Engineer: The target is heme oxygenase HutZ: MDQQVKQERLQGRLEPEIKEFRQERKTLQLATVDAQGRPNVSYAPFVQNQEGYFVLISHIARHARNLEVNPQVSIMMIEDETEAKQLFARKRLTFDAVASMVERDSELWCQVIAQMGERFGEIIDGLSQLQDFMLFRLQPEQGLFVKGFGQAYQVSGDDLVDFVHLEEGHRKISNG

The starting minibinder is: GPDMKVRDDDTLEEAREKLDAQKELMMEIVRNIHDDPSNKDAYEKLLDDVEKLYSDKFKEYASR

Analyst: Every structure and binding outcome here is computed rather than measured.

Engineer: Tighter or looser binding after Y61F in the binder?

Analyst: Much tighter, by prediction. In helix 2, Y61 hydrogen-bonds to target E122, while phenylalanine lacks the hydroxyl and makes no lasting contact. The pose shifts: binder M4 and K5 leave target F120 and E118, while binder L25 gains target I123 and binder M26 gains target G126 and L130. The benefit plausibly comes from this new seating. Y61F becomes the parent.

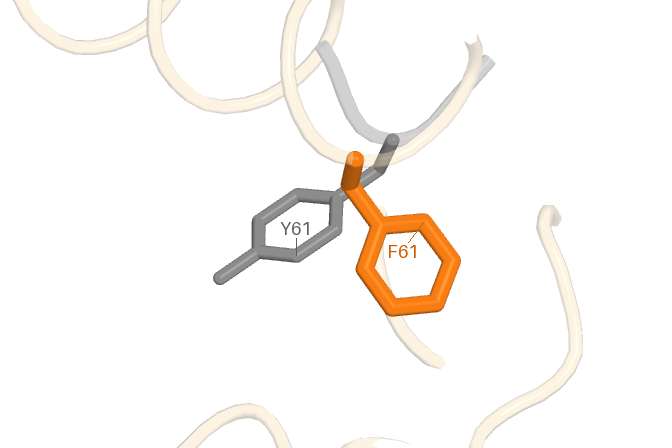
Y61F, with the old binder laid onto the new pose, the old side chain gray and the new orange; target residues, blue in close-ups, are too distant to appear. Throughout, dashed lines are the polar contacts of just the one model drawn; the text counts only contacts that most of the models share.

Engineer: True or false: relative to the parent, S55A would favor binding.

Analyst: False; predicted binding is about the same. Neither side chain engages the target from this helix 2 position. S55 stays.

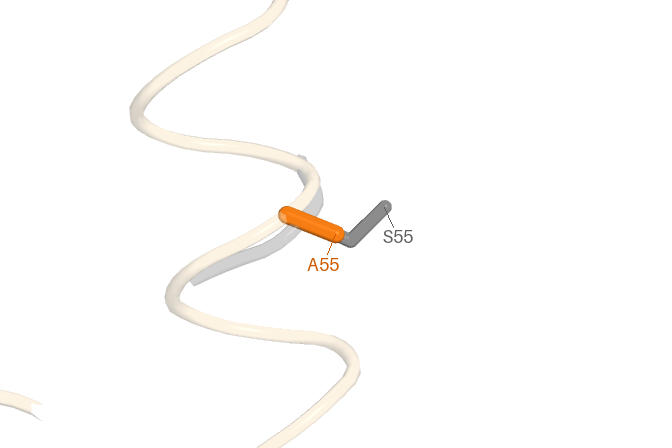
S55A, with no target residue near enough to draw.

Engineer: Predict the consequence of V30Y for target engagement.

Analyst: Weaker engagement is expected. In helix 1, V30 only grazes target I60. Tyrosine reaches target L130, D132 and F133 and hydrogen-bonds to D132, but binder I33 loses target F133 and binder L46 loses target L130. The large ring may be displacing useful neighbors, so V30 stays.

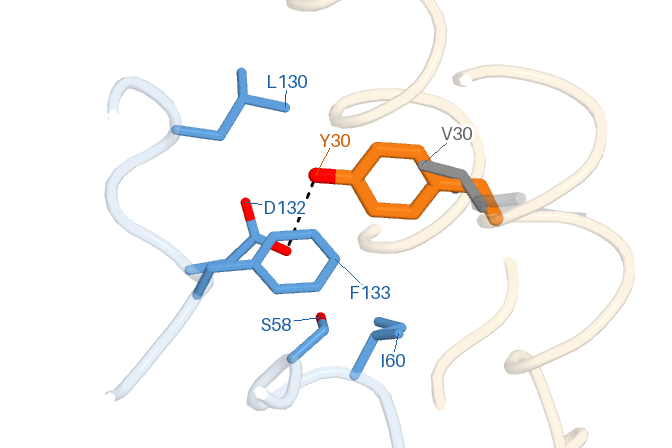
V30Y with target S58, I60, L130, D132 and F133.

Engineer: Can I order A42M without worrying about losing binding?

Analyst: Binding is predicted to hold steady. A42, in helix 2, brushes target I60, and the longer methionine still only skims target H59 and I60. The parent is unchanged.

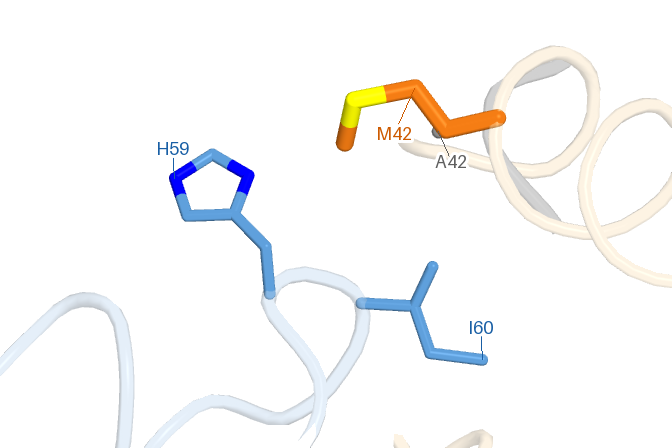
A42M with target H59 and I60.

Engineer: If we make D36I, do we lose affinity?

Analyst: No, modelled affinity is kept. This loop residue trades a salt bridge with target R65 for packing against target R62. Binder I33 gains contacts while binder H34 and D35 lose some, so the changes may cancel. The salt bridge looks replaceable, though D36 stays.

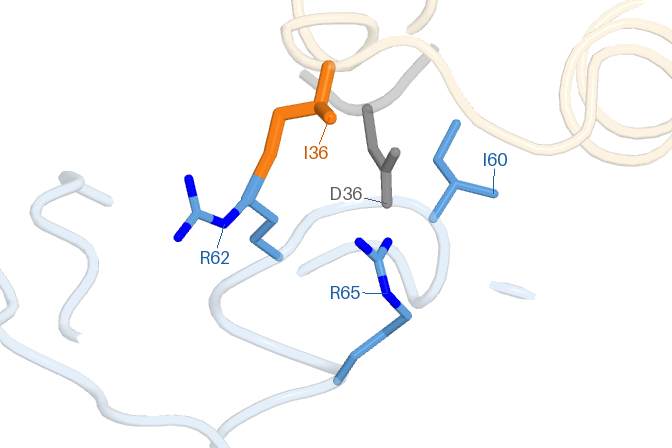
D36I with target I60, R62 and R65.

Engineer: Is the V30I variant predicted to bind more strongly?

Analyst: No, it appears comparable. Isoleucine adds a faint touch of target L130 to valine's glancing contact with target I60. The position seems to accept a little extra bulk, short of tyrosine's. The parent keeps valine.

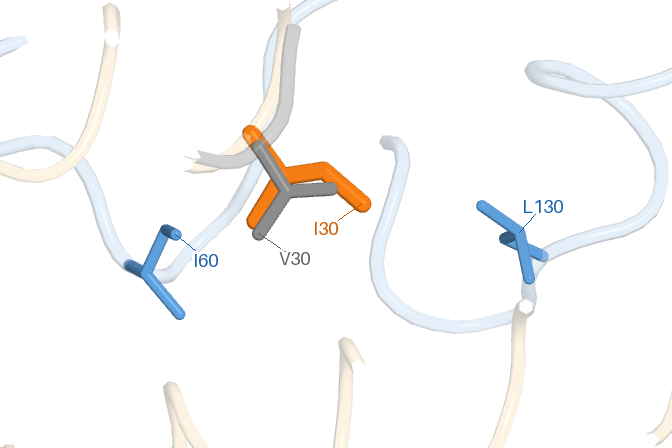
V30I with target I60 and L130.

Engineer: Tighter or looser after Y43F/E60A?

Analyst: Tighter, as computed. Both mutations are in helix 2. Binder residue 43 grazes target I60 with either ring, and binder residue 60 has no stable target contact before or after. Elsewhere, binder I33 gains target S58. These contacts don't really explain the improvement, and neither mutation can be credited alone. Both join the parent.

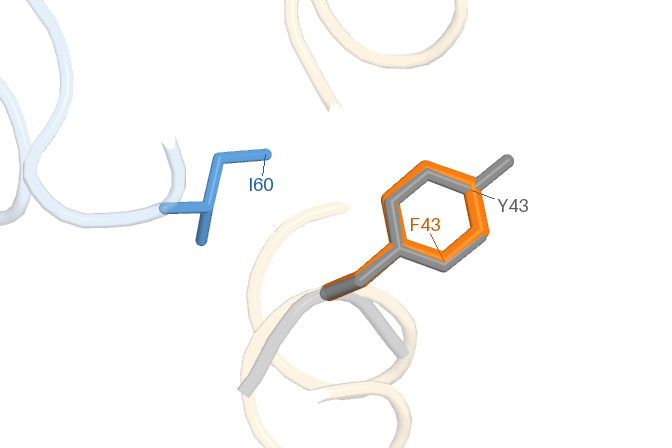
Y43F with target I60.

Engineer: True or false: L46K would favor binding.

Analyst: False; it is predicted to disfavor binding strongly. From helix 2, L46 rests against target I60, L130 and D132. Lysine forms a salt bridge with D132 but gives up I60, and binder I33, H34 and D36 lose contacts too. An ion pair apparently cannot repay the cost of putting a charge in this largely hydrophobic patch. L46 stays.

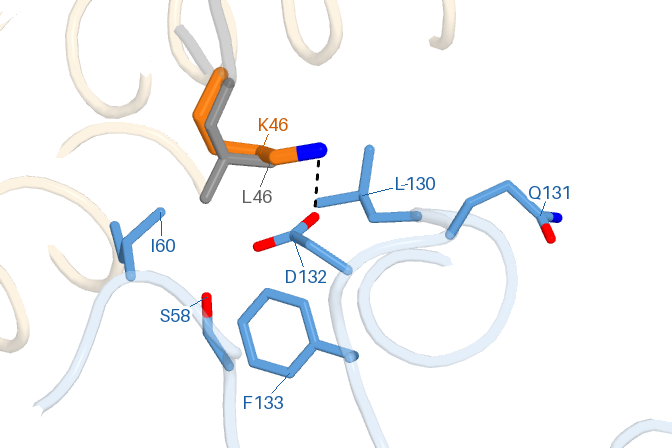
L46K with target S58, I60, L130, Q131, D132 and F133.

Engineer: What does M26A do to target engagement?

Analyst: It strengthens predicted engagement. M26, in helix 1, lies against target I123, G126, L127 and L130, whereas alanine hardly reaches I123 and L127. Yet binder I29 now meets target I123. Removing bulk may let the helix settle better against the target, despite the contacts given up. M26A joins the parent.

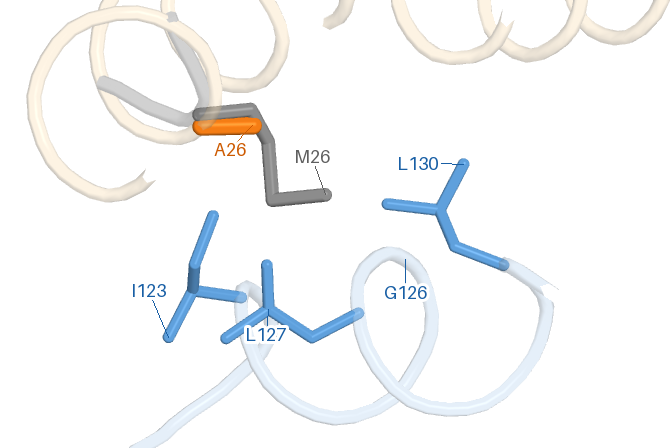
M26A with target I123, G126, L127 and L130.

Engineer: Can I order K57R without risking binding?

Analyst: Binding is expected to hold. Arginine preserves this helix 2 residue's salt bridge with target D125 and adds a hydrogen bond to target Q129, but binder L53 loses its contact with Q129. It looks like an even trade, and K57 stays.

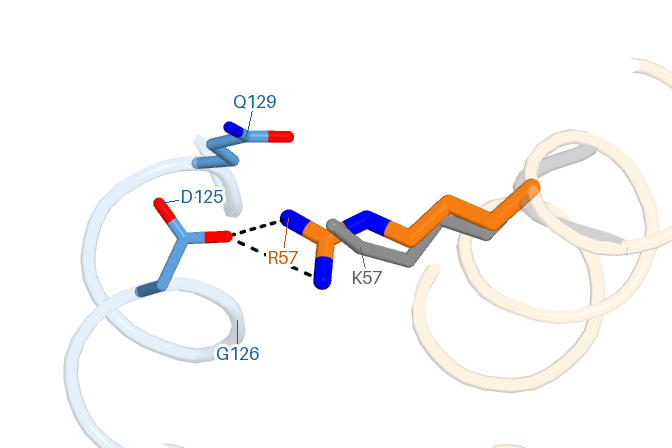
K57R with target D125, G126 and Q129.

Engineer: If we make D49P, do we lose affinity?

Analyst: Yes, predicted affinity falls sharply. Either residue only brushes target L130, but proline lacks the backbone amide hydrogen a helix needs and may distort helix 2. Consistent with that, binder H34 and N39 lose contacts with target I60, and binder D36 loses packing against target R65. D49 stays.

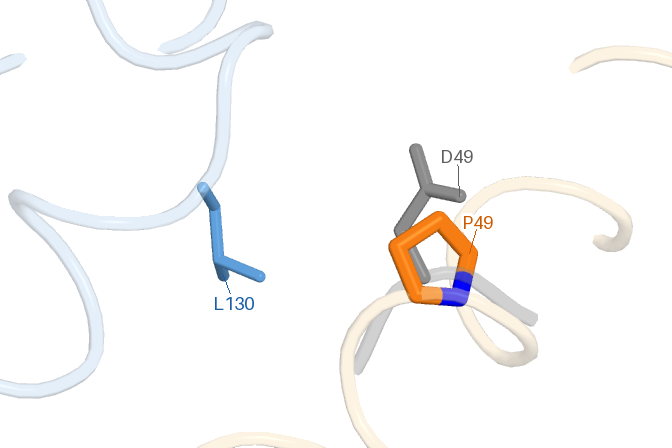
D49P with target L130.

Engineer: Is the I29V/L46I variant predicted to bind more strongly?

Analyst: No, it is predicted to bind far more weakly. In helix 1, the smaller valine retains I29's contacts with target I123 and L127. At binder position 46, isoleucine keeps target I60 and D132 but loses L130. Hydrophobic side chains seem to need the right size and branching here, though the blame can't be divided. Neither mutation is kept.

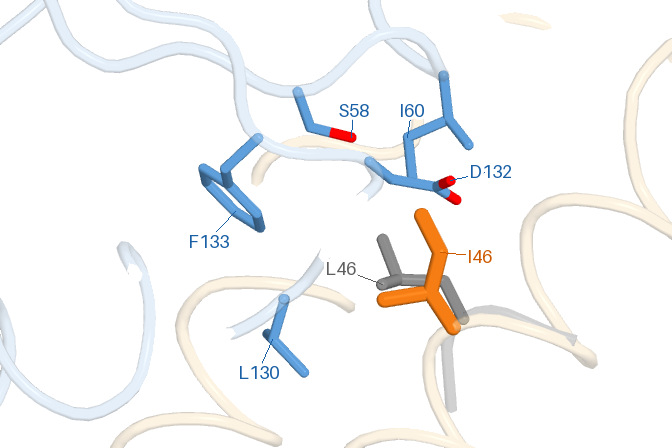
L46I with target S58, I60, L130, D132 and F133.

Engineer: Tighter or looser after D49I?

Analyst: Looser, in the prediction. Both residues merely skim target L130, so contacts don't explain it. Losing the negative charge, or branching close to the helix backbone, might be the cost. The parent keeps aspartate.

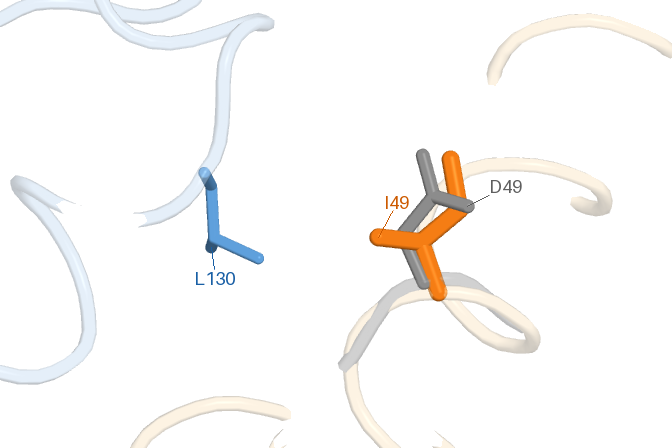
D49I with target L130.

Engineer: True or false: D36E/L53I would favor binding.

Analyst: False; it is expected to disfavor binding. Glutamate keeps the loop's salt bridge with target R65 but loses the accompanying packing. In helix 2, L53 spans target G126, Q129 and L130, while isoleucine reaches only Q129. Either loss could matter, and neither mutation goes forward.

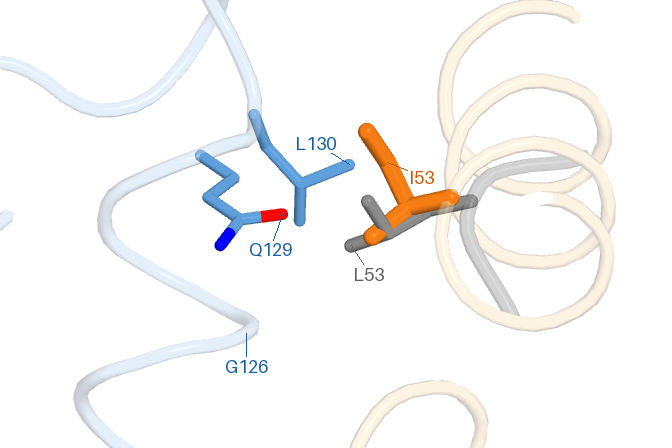
L53I with target G126, Q129 and L130.

Engineer: Predict the consequence of M4R/D36W.

Analyst: Weaker engagement is predicted. In the binder's opening loop, arginine lies against target E122, which M4 scarcely reaches. Tryptophan abandons D36's salt bridge and packing with target R65 and only grazes target R62. Binder I33 also loses target F133, and binder H34 and N39 lose target I60. The bulky ring may unsettle its loop, but its effect isn't isolated. The parent stands.

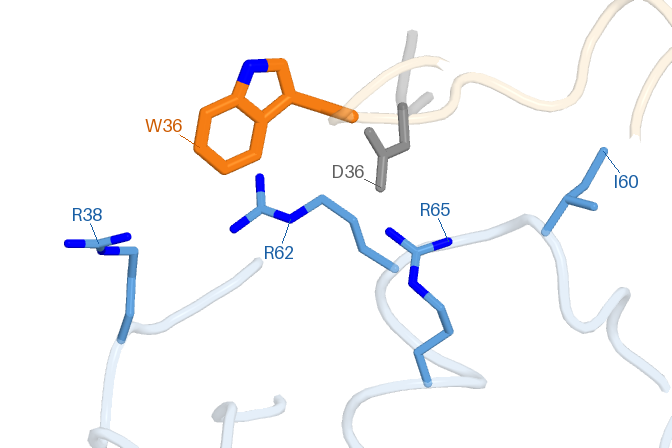
D36W with target R38, I60, R62 and R65.

Engineer: Can I order F58L without worrying about binding?

Analyst: Modelled binding holds steady. Neither residue has a persistent target contact from this part of helix 2. F58 stays.

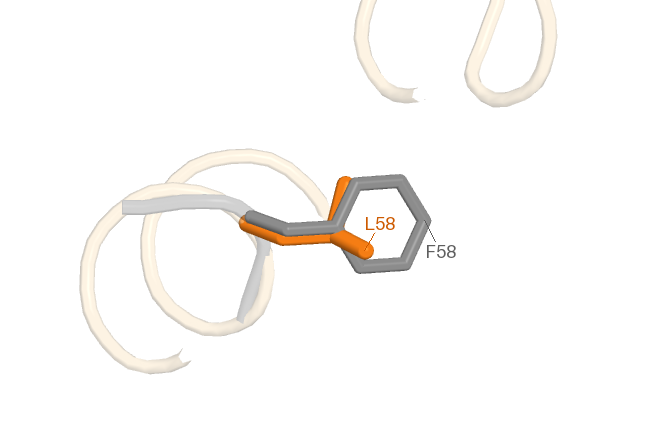
F58L, with no target residue near enough to draw.

Engineer: Does D49E cost us affinity?

Analyst: No, computed affinity is kept. Glutamate brushes target L130 just as aspartate does. Set beside proline and isoleucine, this suggests the position prefers a polar, perhaps acidic, residue compatible with a helix. The parent is unchanged.

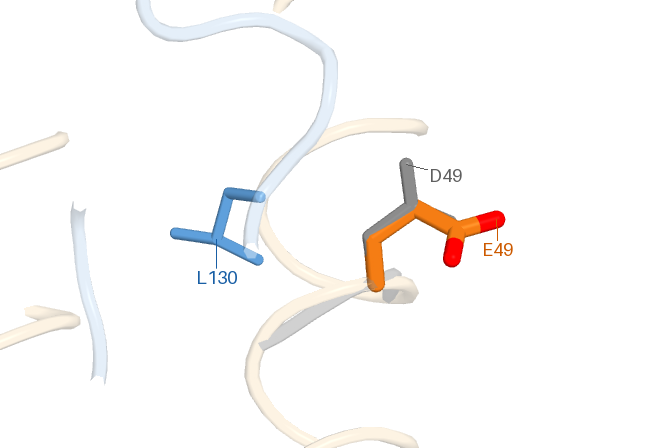
D49E with target L130.

Engineer: Is the F43L variant predicted to bind more strongly?

Analyst: No, it appears comparable. Both side chains lightly touch target I60. Binder V30 gains target F133, while binder D36 loses packing against target R65. The ring seems dispensable, but F43 stays.

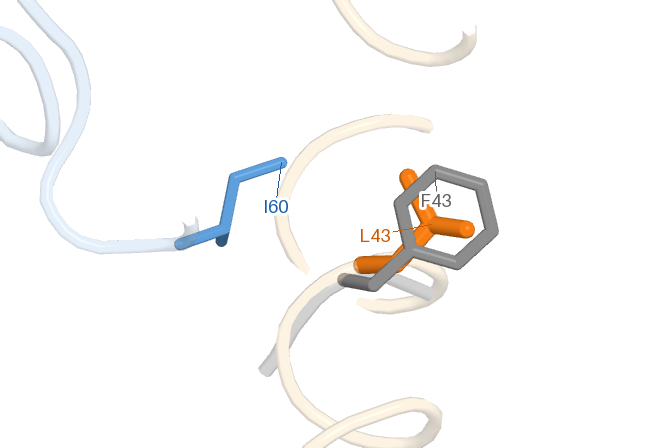
F43L with target I60.

Engineer: Tighter or looser after G1M/I33Q?

Analyst: Neither, really, by prediction. The binder's first residue has no lasting target contact either way. In helix 1, glutamine replaces I33's packing against target S58, I60 and F133 with a hydrogen bond to the S58 backbone. Binder V30 picks up target F133, and binder L46 loses target L130. The new contacts may offset the lost packing. Neither mutation is kept.

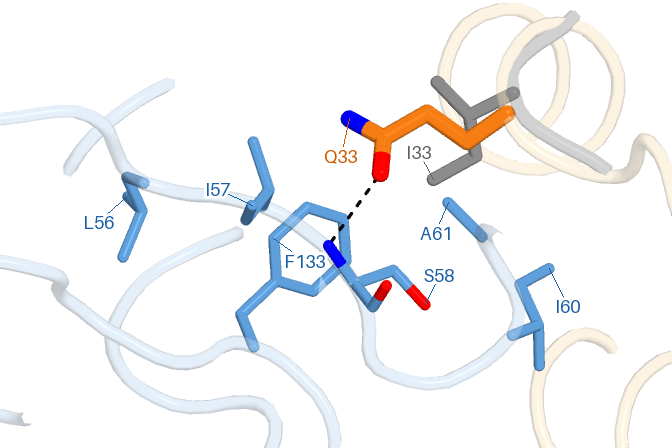
I33Q with target L56, I57, S58, I60, A61 and F133.

Engineer: Which design is best overall?

Analyst: M26A/Y43F/E60A/Y61F, which has a confidently modelled interface and is predicted to bind far better than the start: GPDMKVRDDDTLEEAREKLDAQKELAMEIVRNIHDDPSNKDAFEKLLDDVEKLYSDKFKAFASR

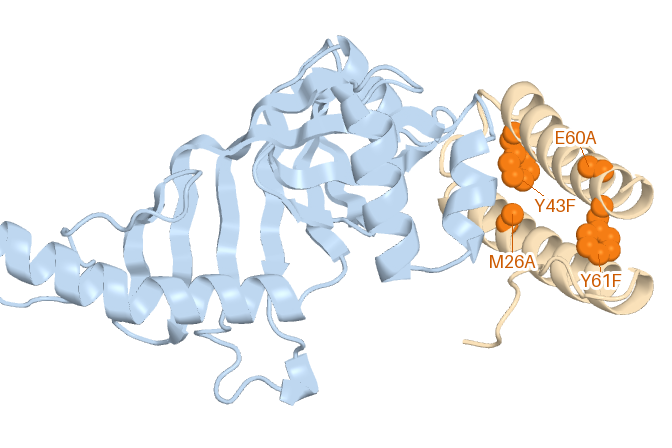
The whole final complex, with the target pale blue, the binder pale orange and the side chains of M26A/Y43F/E60A/Y61F as orange spheres.

Engineer: So what does HutZ want from a binder?

Analyst: The predictions favor a closely fitted hydrophobic center: binder L25 and I29 against target I123, binder L46 between target I60 and L130, and binder V50 and L53 against target L130. Leucine is the safer choice at binder positions 46 and 53, and isoleucine at 29, although their aliphatic replacements appear only in paired mutations. Binder I33 covers target S58, I60 and F133, but a hydrogen-bonding glutamine seems tolerable there.

Around that center, lysine or arginine at binder position 57 pairs with target D125. Binder D35 and N39 hydrogen-bond to the target backbone at R62 and I60, and binder D36 pairs with target R65, though isoleucine does about as well at that binder position.

Elsewhere on the binder, the predictions favor alanine over methionine at 26, phenylalanine over tyrosine at 61, a modest aliphatic residue at 30 and an acidic one at 49. They argue against proline or isoleucine at 49, and against tyrosine at 30 or lysine at 46, even though each of those last two gains a polar bond to target D132.